The target was nuclear receptor 2C2-associated protein from Neoptera, and the sequence used may represent one domain of it. Its binding site consisted mostly of loops, with small contributions from helix and strand.

Target sequence: MCQVIGDFKCKVSSVLNKDVKQFGKQFMFDNNEETCWNSDQGLPQWIQLDFEKEETVTHLQIQFQGGFVGNECNFELSSGQVVSLREPFYPEDVNTIQTFNLSKPTSCNSLKIVFNKSTDFFGRIVIYKLVVFNK

Starting design, a 90-residue minibinder: SEEEKRIAEEHLREAREKPPEYRERQIEMLKALKEEGVNIRTRSGRRKFLIEQLKKDGLDPENFSDGDLGRLSSYYKMKLFEEWRERRNQ

This is the structural model for those sequences.
Amino acid sequence: MCQVIGDFKCKVSSVLNKDVKQFGKQFMFDNNEETCWNSDQGLPQWIQLDFEKEETVTHLQIQFQGGFVGNECNFELSSGQVVSLREPFYPEDVNTIQTFNLSKPTSCNSLKIVFNKSTDFFGRIVIYKLVVFNK
Amino acid sequence: SEEEKRIAEEHLREAREKPPEYRERQIEMLKALKEEGVNIRTRSGRRKFLIEQLKKDGLDPENFSDGDLGRLSSYYKMKLFEEWRERRNQ
């Protein structure tokens, strides 16, 4: 049984042309396959989620746009200033939803995802959907 | 066909090798796409544009990975932008 963590504040590294109305972070969480976050060019790109309370995170699902995939990444889970887990992960250059399991269930109030490389040579990242699970 | 593969490979190489001059070109490219009626806001609109461009080059989208289609999309957007700029410079 998987449960979705839904209460968080989100920040992102950049938005294409600073056009938050068309390409903003909110489009990763609107359950709409047509809309997405588009980063600006350059690396690294990142997403920061700050949870309302301590959450135990088990896995993530991310749906990228092929050609704009963060293909060398890290999770960073922390509580306060203490990092509880930092792990690499390597998404594939595909359009389908991909699941990324943490090595262990980890309690945190902050989750940062860093995209160190992209399958786009200009460092752009495009994400239609990001879901964080606690079971 | 071998010719279709060569065309596709050339387009993908150009998408990979052309450095943008950069933010100013992206702003102007987005403007050009809108003026040409390309719906860049939605996945469906971007895909419609890509399929139309592939057809003009005799390329079948079914023959490409998701990653290559994304990179071809970048190529075709830049091609449209370059053509749009040339028309304005005449």

All structures and outcomes described here were computed, and none rests on a measured affinity.

In the starting model, binder helix 1 lay against target Asn17, Asp40, Gln41 and Phe122. The following loop and helix 2 met target Phe23, Glu34 and Tyr128, while helix 3 reached target Asp93, Val94, Asn95, Thr119 and Arg124. Each mutant carried one edit to the binder and was compared with the current lead, the best design up to that point, beginning with the starting design.

## Mutant 1: Gly70Glu

With Gly70Glu, predicted binding fell sharply. Gly70, in binder helix 3, had only grazed the target loop from Gly66 to Phe68. The glutamate pressed against target Gln65 and formed hydrogen bonds with Asn95, Tyr128 and the Gly66 backbone. Further contacts appeared elsewhere, but binder Arg71 and Ser74 lost their polar links to the target. Making room for a side chain here probably disturbed the seating of helix 3, and the edit was dropped.

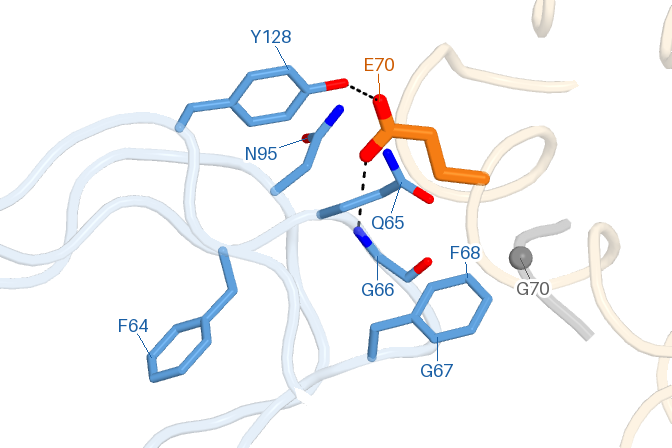
Gly70Glu, with the old residue in gray, the new side chain in orange and target residues, including Gln65, Gly66, Asn95 and Tyr128, in blue. Only one of the repeated predictions is pictured each time, with dashes for its possible hydrogen bonds; some don't hold up in repeat predictions, and the text doesn't count them.

## Mutant 2: Asp66Tyr

The comparison of Asp66Tyr with the current lead returned a far worse prediction. Binder Asp66, in helix 3, had rested against target Val94 and Asn95 and hydrogen-bonded to both the backbone and the side chain of Asn95. Tyrosine preserved the packing but made neither bond, suggesting that a bulky ring could not replace a compact hydrogen-bond acceptor. Aspartate was retained.

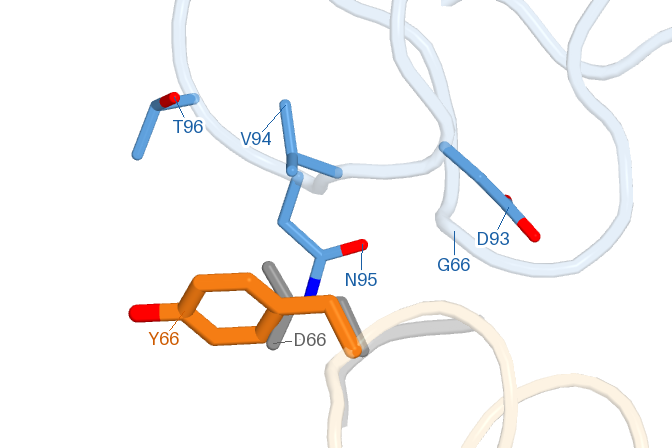
Asp66Tyr beside target Asp93, Val94 and Asn95.

## Mutant 3: Asp66Ile

Relative to the current lead, Asp66Ile made the design a much poorer predicted binder. Isoleucine also lay against target Val94 and Asn95, but its hydrocarbon side chain could not reproduce the hydrogen bonds. New contacts from binder Ala15 and Arg71 to target Phe121 did not compensate. This pointed again to the polar bonds with target Asn95, and the edit was discarded.

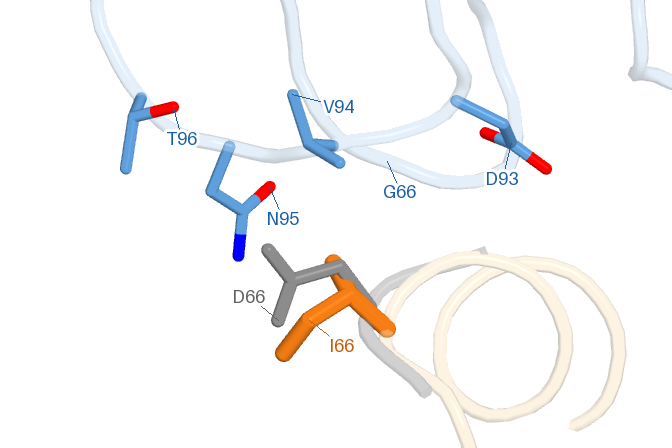
Asp66Ile with target Val94, Asn95 and Thr96.

## Mutant 4: Gly67Ser

Gly67Ser, within the binding face of helix 3, strongly disfavored modelled binding. The glycine had made only glancing contact with target Gly66, Gly67 and Asp93. Serine formed backbone and side-chain hydrogen bonds with target Asp93, while binder Arg71 and Ser74 lost theirs to target Thr119 and Arg124, respectively. Even a small side chain may have altered how the helix met these loops. The lead kept its glycine.

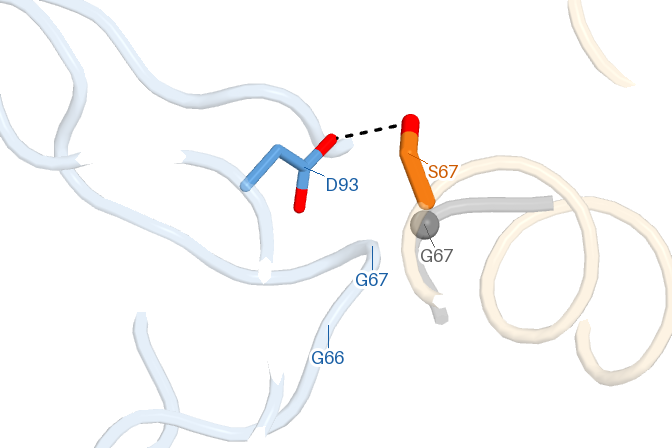
Gly67Ser near target Gly66, Gly67 and Asp93.

## Mutant 5: Arg71Lys

After Arg71Lys, the binder showed about the same predicted affinity as the current lead. Lysine at this helix 3 position maintained the salt bridge to target Asp93 but gave up arginine's hydrogen bond to the target Thr119 backbone. The bond between binder Ser74 and target Arg124 also disappeared. Both therefore seemed dispensable, and their loss alone was unlikely to explain the Gly67Ser result. The edit was not adopted.

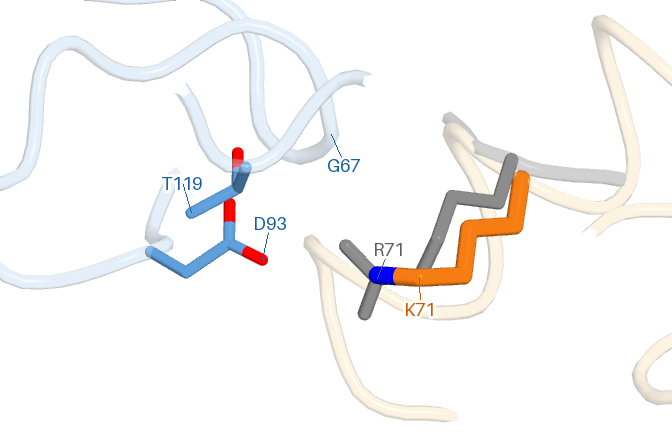
Arg71Lys with target Gly67, Asp93 and Thr119.

## Mutant 6: Gly67Arg

Against the current lead, Gly67Arg was predicted to leave a poorer binder. Where glycine had scarcely touched the target, arginine formed a salt bridge with Asp93. Binder Arg71 lost its own bridge to that residue, so one charge pair replaced another. Both edits at binder position 67 suggested a preference for glycine, which was retained, although size alone could not explain why arginine cost less than serine.

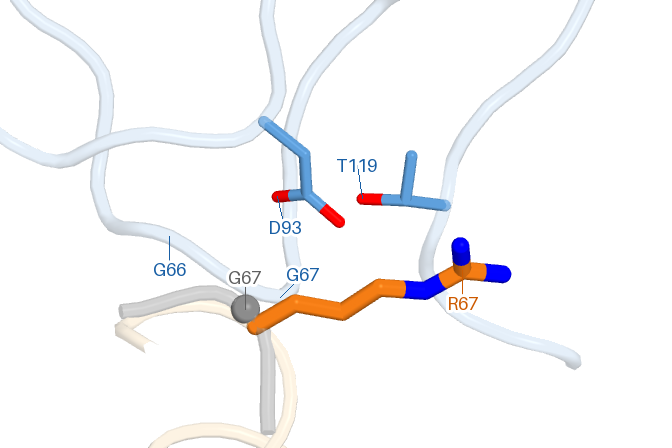
Gly67Arg among target Gly66, Gly67, Asp93 and Thr119.

## Mutant 7: Arg71His

With Arg71His, predicted binding stayed about where it was. Histidine kept the hydrogen bond to the target Thr119 backbone and leaned on target Gly67, but made no salt bridge to Asp93. Binder Ser74 again lost its bond to target Arg124. Lysine and histidine had each preserved a different one of arginine's polar contacts, implying that neither was individually essential. The lead was unchanged.

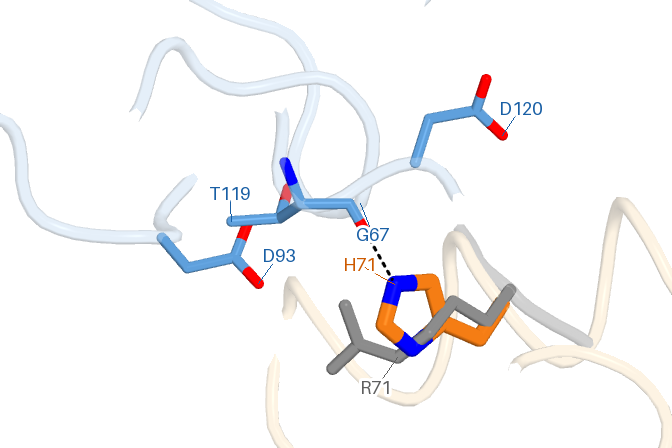
Arg71His alongside target Gly67, Asp93, Thr119 and Asp120.

## Mutant 8: Gly70Pro

Set against the current lead, Gly70Pro gave a far worse prediction and was rejected. The mutant could not be placed reliably on the target, so no new contacts could be assigned. Proline lacks the backbone amide hydrogen used in helical bonding, and its ring adds bulk where glycine had skimmed target Gly66 to Phe68. Either property could have contributed.

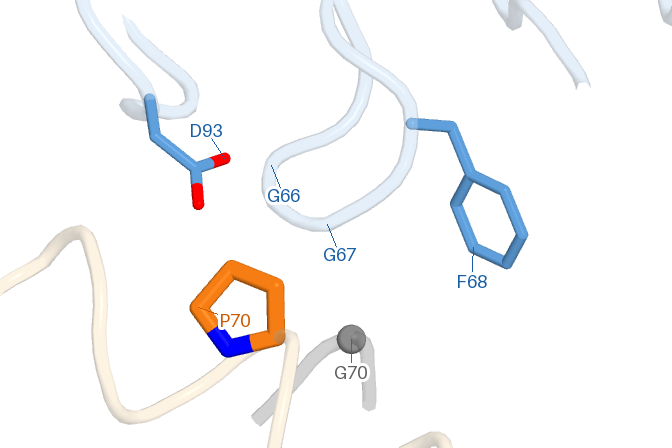
Gly70Pro with target Gly66, Gly67, Phe68 and Asp93.

## Mutant 9: Tyr22Arg

Relative to the current lead, Tyr22Arg produced a roughly equivalent predicted binder. Tyr22, in binder helix 1, had rested on target Gln41, whereas arginine found no consistent partner. Nearby, binder Pro19 reached target Phe122, and binder Arg23 engaged target Asn17 as binder Leu30 released it. These gains and losses may have balanced, and the edit was not carried forward.

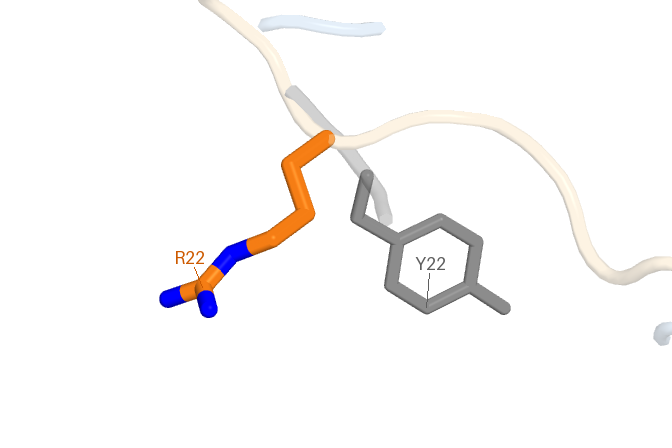
Tyr22Arg, with the old binder superimposed on the new pose and no target residue near enough to draw.

## Mutant 10: Glu4Gln

Glu4Gln, near the start of helix 1, had a neutral influence on predicted binding. Neither residue made lasting contact with the target, so removing the charge here presumably mattered little. Binder Arg71 gained a contact with target Phe121, far from the edit and without evident benefit. The starting design remained the lead.

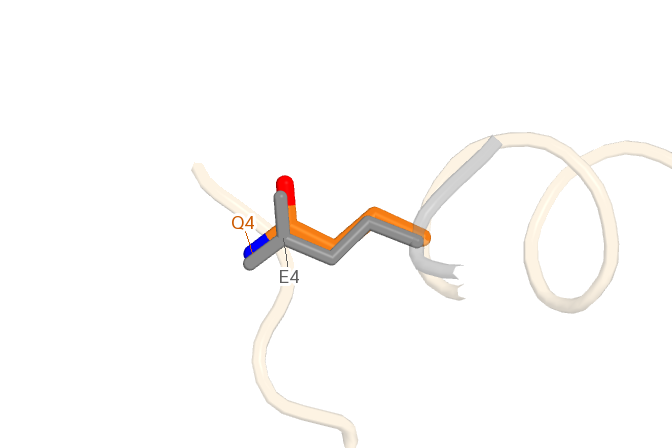
Glu4Gln, with no target residue close enough to be shown.

## Mutant 11: Gln26Arg

After Gln26Arg, the binder showed a gain in predicted affinity and became the current lead. Glutamine in helix 1 had only brushed target Leu16, Asp40, Gln41 and Arg124. The longer, positively charged arginine lay against target Asp40 and formed a salt bridge with it, and binder Arg71 also met target Phe121. The gain plausibly came from giving a loosely engaged position a definite partner.

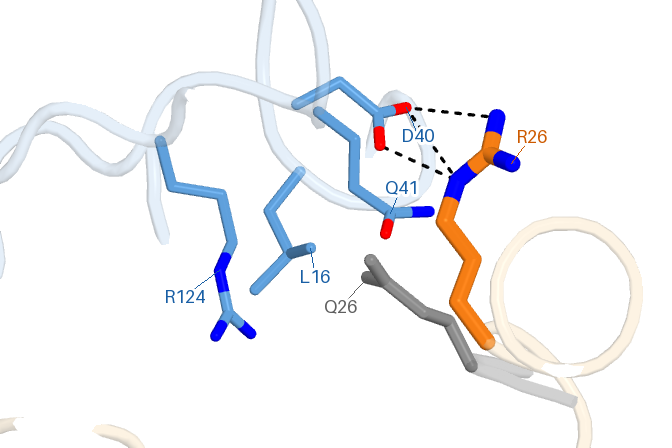
Gln26Arg among target Leu16, Asp40, Gln41 and Arg124.

## Mutant 12: Ser73Phe

Against the current lead, Ser73Phe was predicted to leave a much poorer binder. The helix 3 serine had lightly touched target Phe68, but phenylalanine established no stable contact with that ring or any other target residue. Binder Arg71 left target Phe121, and binder Ser74 lost its bond to target Arg124, which now lay near the like charge of binder Lys77. The added bulk may have shifted the helix unfavorably, and serine was kept.

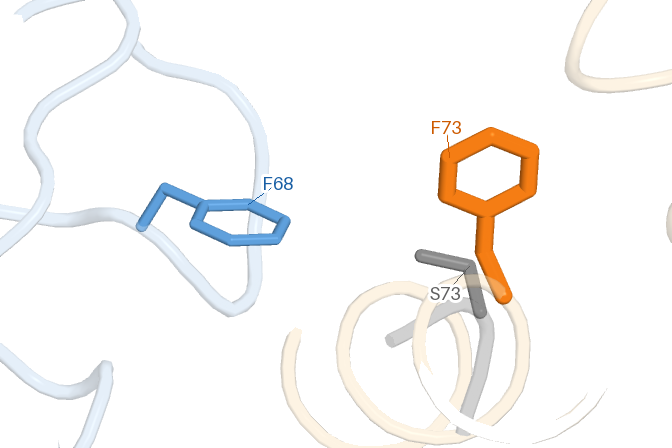
Ser73Phe and target Phe68.

## Mutant 13: Arg26Ile

With Arg26Ile, predicted binding held roughly steady. Isoleucine gave up the salt bridge to target Asp40 and settled against target Leu16, while binder Arg41 lost contact with target Gln22. Hydrophobic packing apparently substituted for the charge pair, suggesting that binder position 26 could use either of two chemically different neighbors. Arginine stayed in the lead.

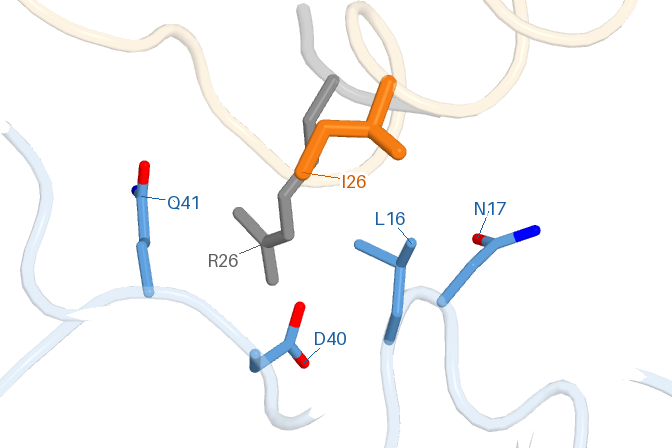
Arg26Ile with target Leu16, Asn17, Asp40 and Gln41.

## Mutant 14: Ala15Leu

The comparison of Ala15Leu with the current lead returned a better prediction. Alanine in helix 1 had contacted only target Phe121, whereas leucine reached both Phe121 and Phe122. No other contact changed, so fuller burial of these aromatic rings by a larger nonpolar side chain was the likely cause. The edit joined Gln26Arg in a new lead.

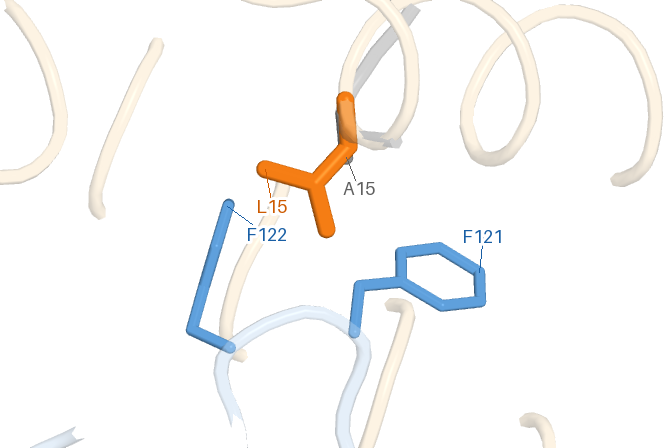
Ala15Leu beside target Phe121 and Phe122.

## Mutant 15: Asp66Met

Relative to the current lead, Asp66Met made the design a poorer predicted binder. Methionine still touched target Asn95 but lost the hydrogen bonds to it and the packing against Val94. Binder Arg23 gained a contact with target Gln41. The penalty was smaller than those of tyrosine and isoleucine on the starting design, but every replacement had removed the same hydrogen bonds. Aspartate was again retained.

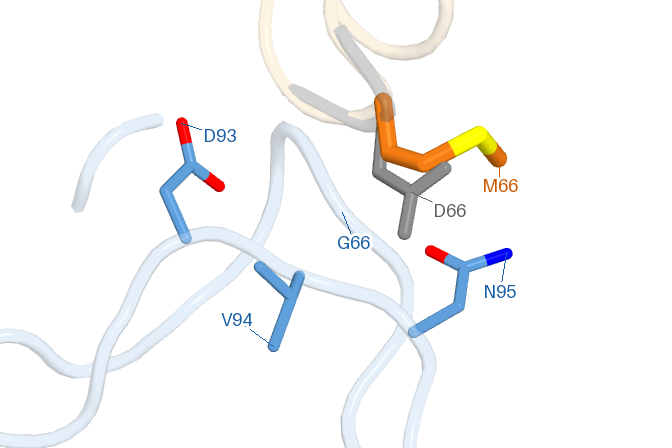
Asp66Met near target Gly66, Asp93, Val94 and Asn95.

## Mutant 16: Pro19Val

Pro19Val, in helix 1, favored modelled binding to the target. Proline had no persistent contact in the lead, whereas valine sat against target Phe121 and Phe122. Binder Tyr22 also reached target Phe122, and binder Arg23 gained packing and a backbone hydrogen bond with target Gln41. The benefit could have reflected direct hydrophobic contact, an adjustment of the helix once proline was removed, or both. This mutant became the current lead.

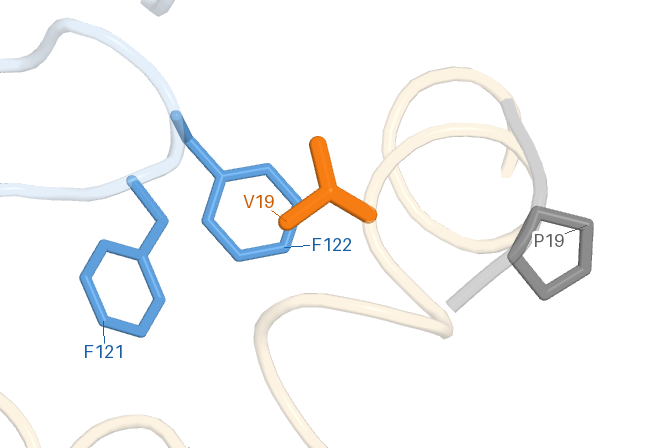
Pro19Val with target Phe121 and Phe122, the old binder being superimposed on the new pose.

## Mutant 17: Arg41Lys

After Arg41Lys, predicted affinity was on a par with that of the current lead. In the loop between binder helices 1 and 2, both residues lay against target Gln22. One long, positively charged side chain seemed to serve as well as the other, and the lead kept arginine.

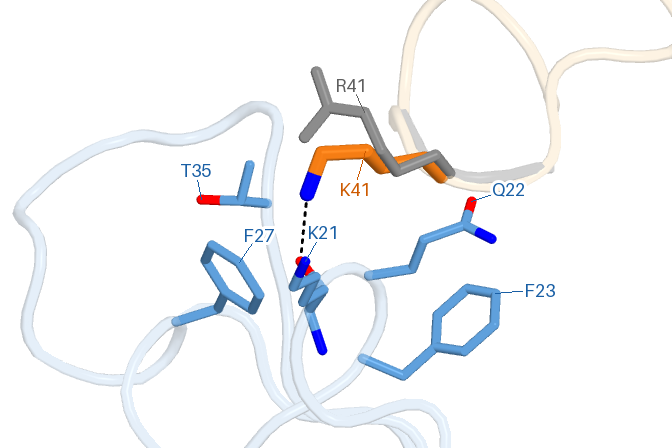
Arg41Lys near target Lys21, Gln22 and Phe23.

## Mutant 18: Leu30Tyr

Against the current lead, Leu30Tyr was predicted to leave binding essentially unchanged. Leucine in helix 1 had contacted target Leu16 and Asn17. Tyrosine instead met target Phe23 and hydrogen-bonded to Asp19 and Gln22, while binder Arg26 gained a backbone hydrogen bond with target Asn17. The new interactions may only have repaid the lost packing and the cost of taking polar groups out of water. The edit was not adopted.

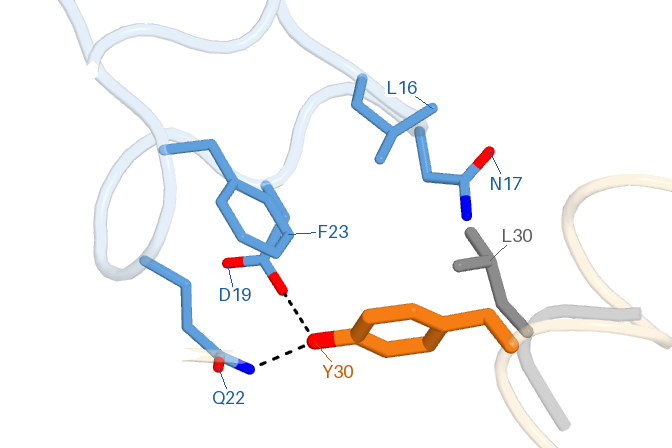
Leu30Tyr among target Leu16, Asn17, Asp19, Gln22 and Phe23.

## Final design and preferences of the target

The best design was mutant 16, which combined Ala15Leu, Pro19Val and Gln26Arg, all in helix 1. It was predicted to bind far better than the starting design, and its interface was modelled with confidence.

Final sequence: SEEEKRIAEEHLRELREKVPEYRERRIEMLKALKEEGVNIRTRSGRRKFLIEQLKKDGLDPENFSDGDLGRLSSYYKMKLFEEWRERRNQ

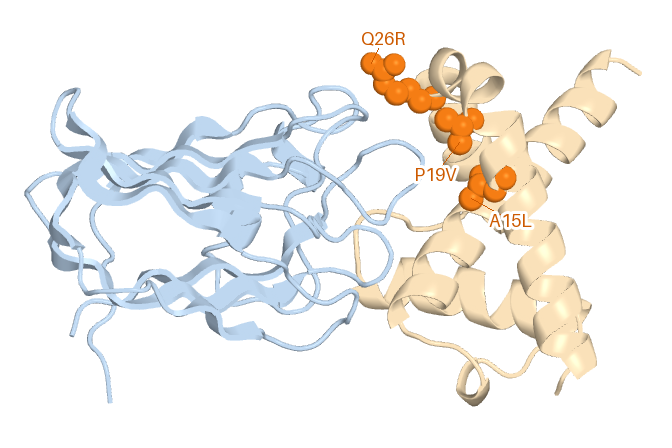
The final complex, with the target in pale blue, the binder in pale orange and side chains that differ from the start as orange spheres.

In helix 1, the predictions favored nonpolar side chains against target Phe121 and Phe122, namely leucine at binder position 15 and valine at 19. At position 26 they favored a firmly engaged residue, either arginine paired with target Asp40 or isoleucine against target Leu16. Binder positions 22, 30, 41 and 71 tolerated the alternatives tried. Binder Thr42, Arg43, Ser44 and Arg46 engaged the patch formed by target Glu34 and Tyr128 in both the starting and final models, but were never edited, so their requirements remained untested.

The strictest preferences lay in helix 3. There the predictions favored aspartate at binder position 66, hydrogen-bonded to target Asn95, together with glycines at 67 and 70 and a small serine at 73. They argued against trading that aspartate for a hydrophobic or aromatic residue, placing a bulky ring at 73, or replacing either glycine, even with a side chain that made new hydrogen bonds or a salt bridge.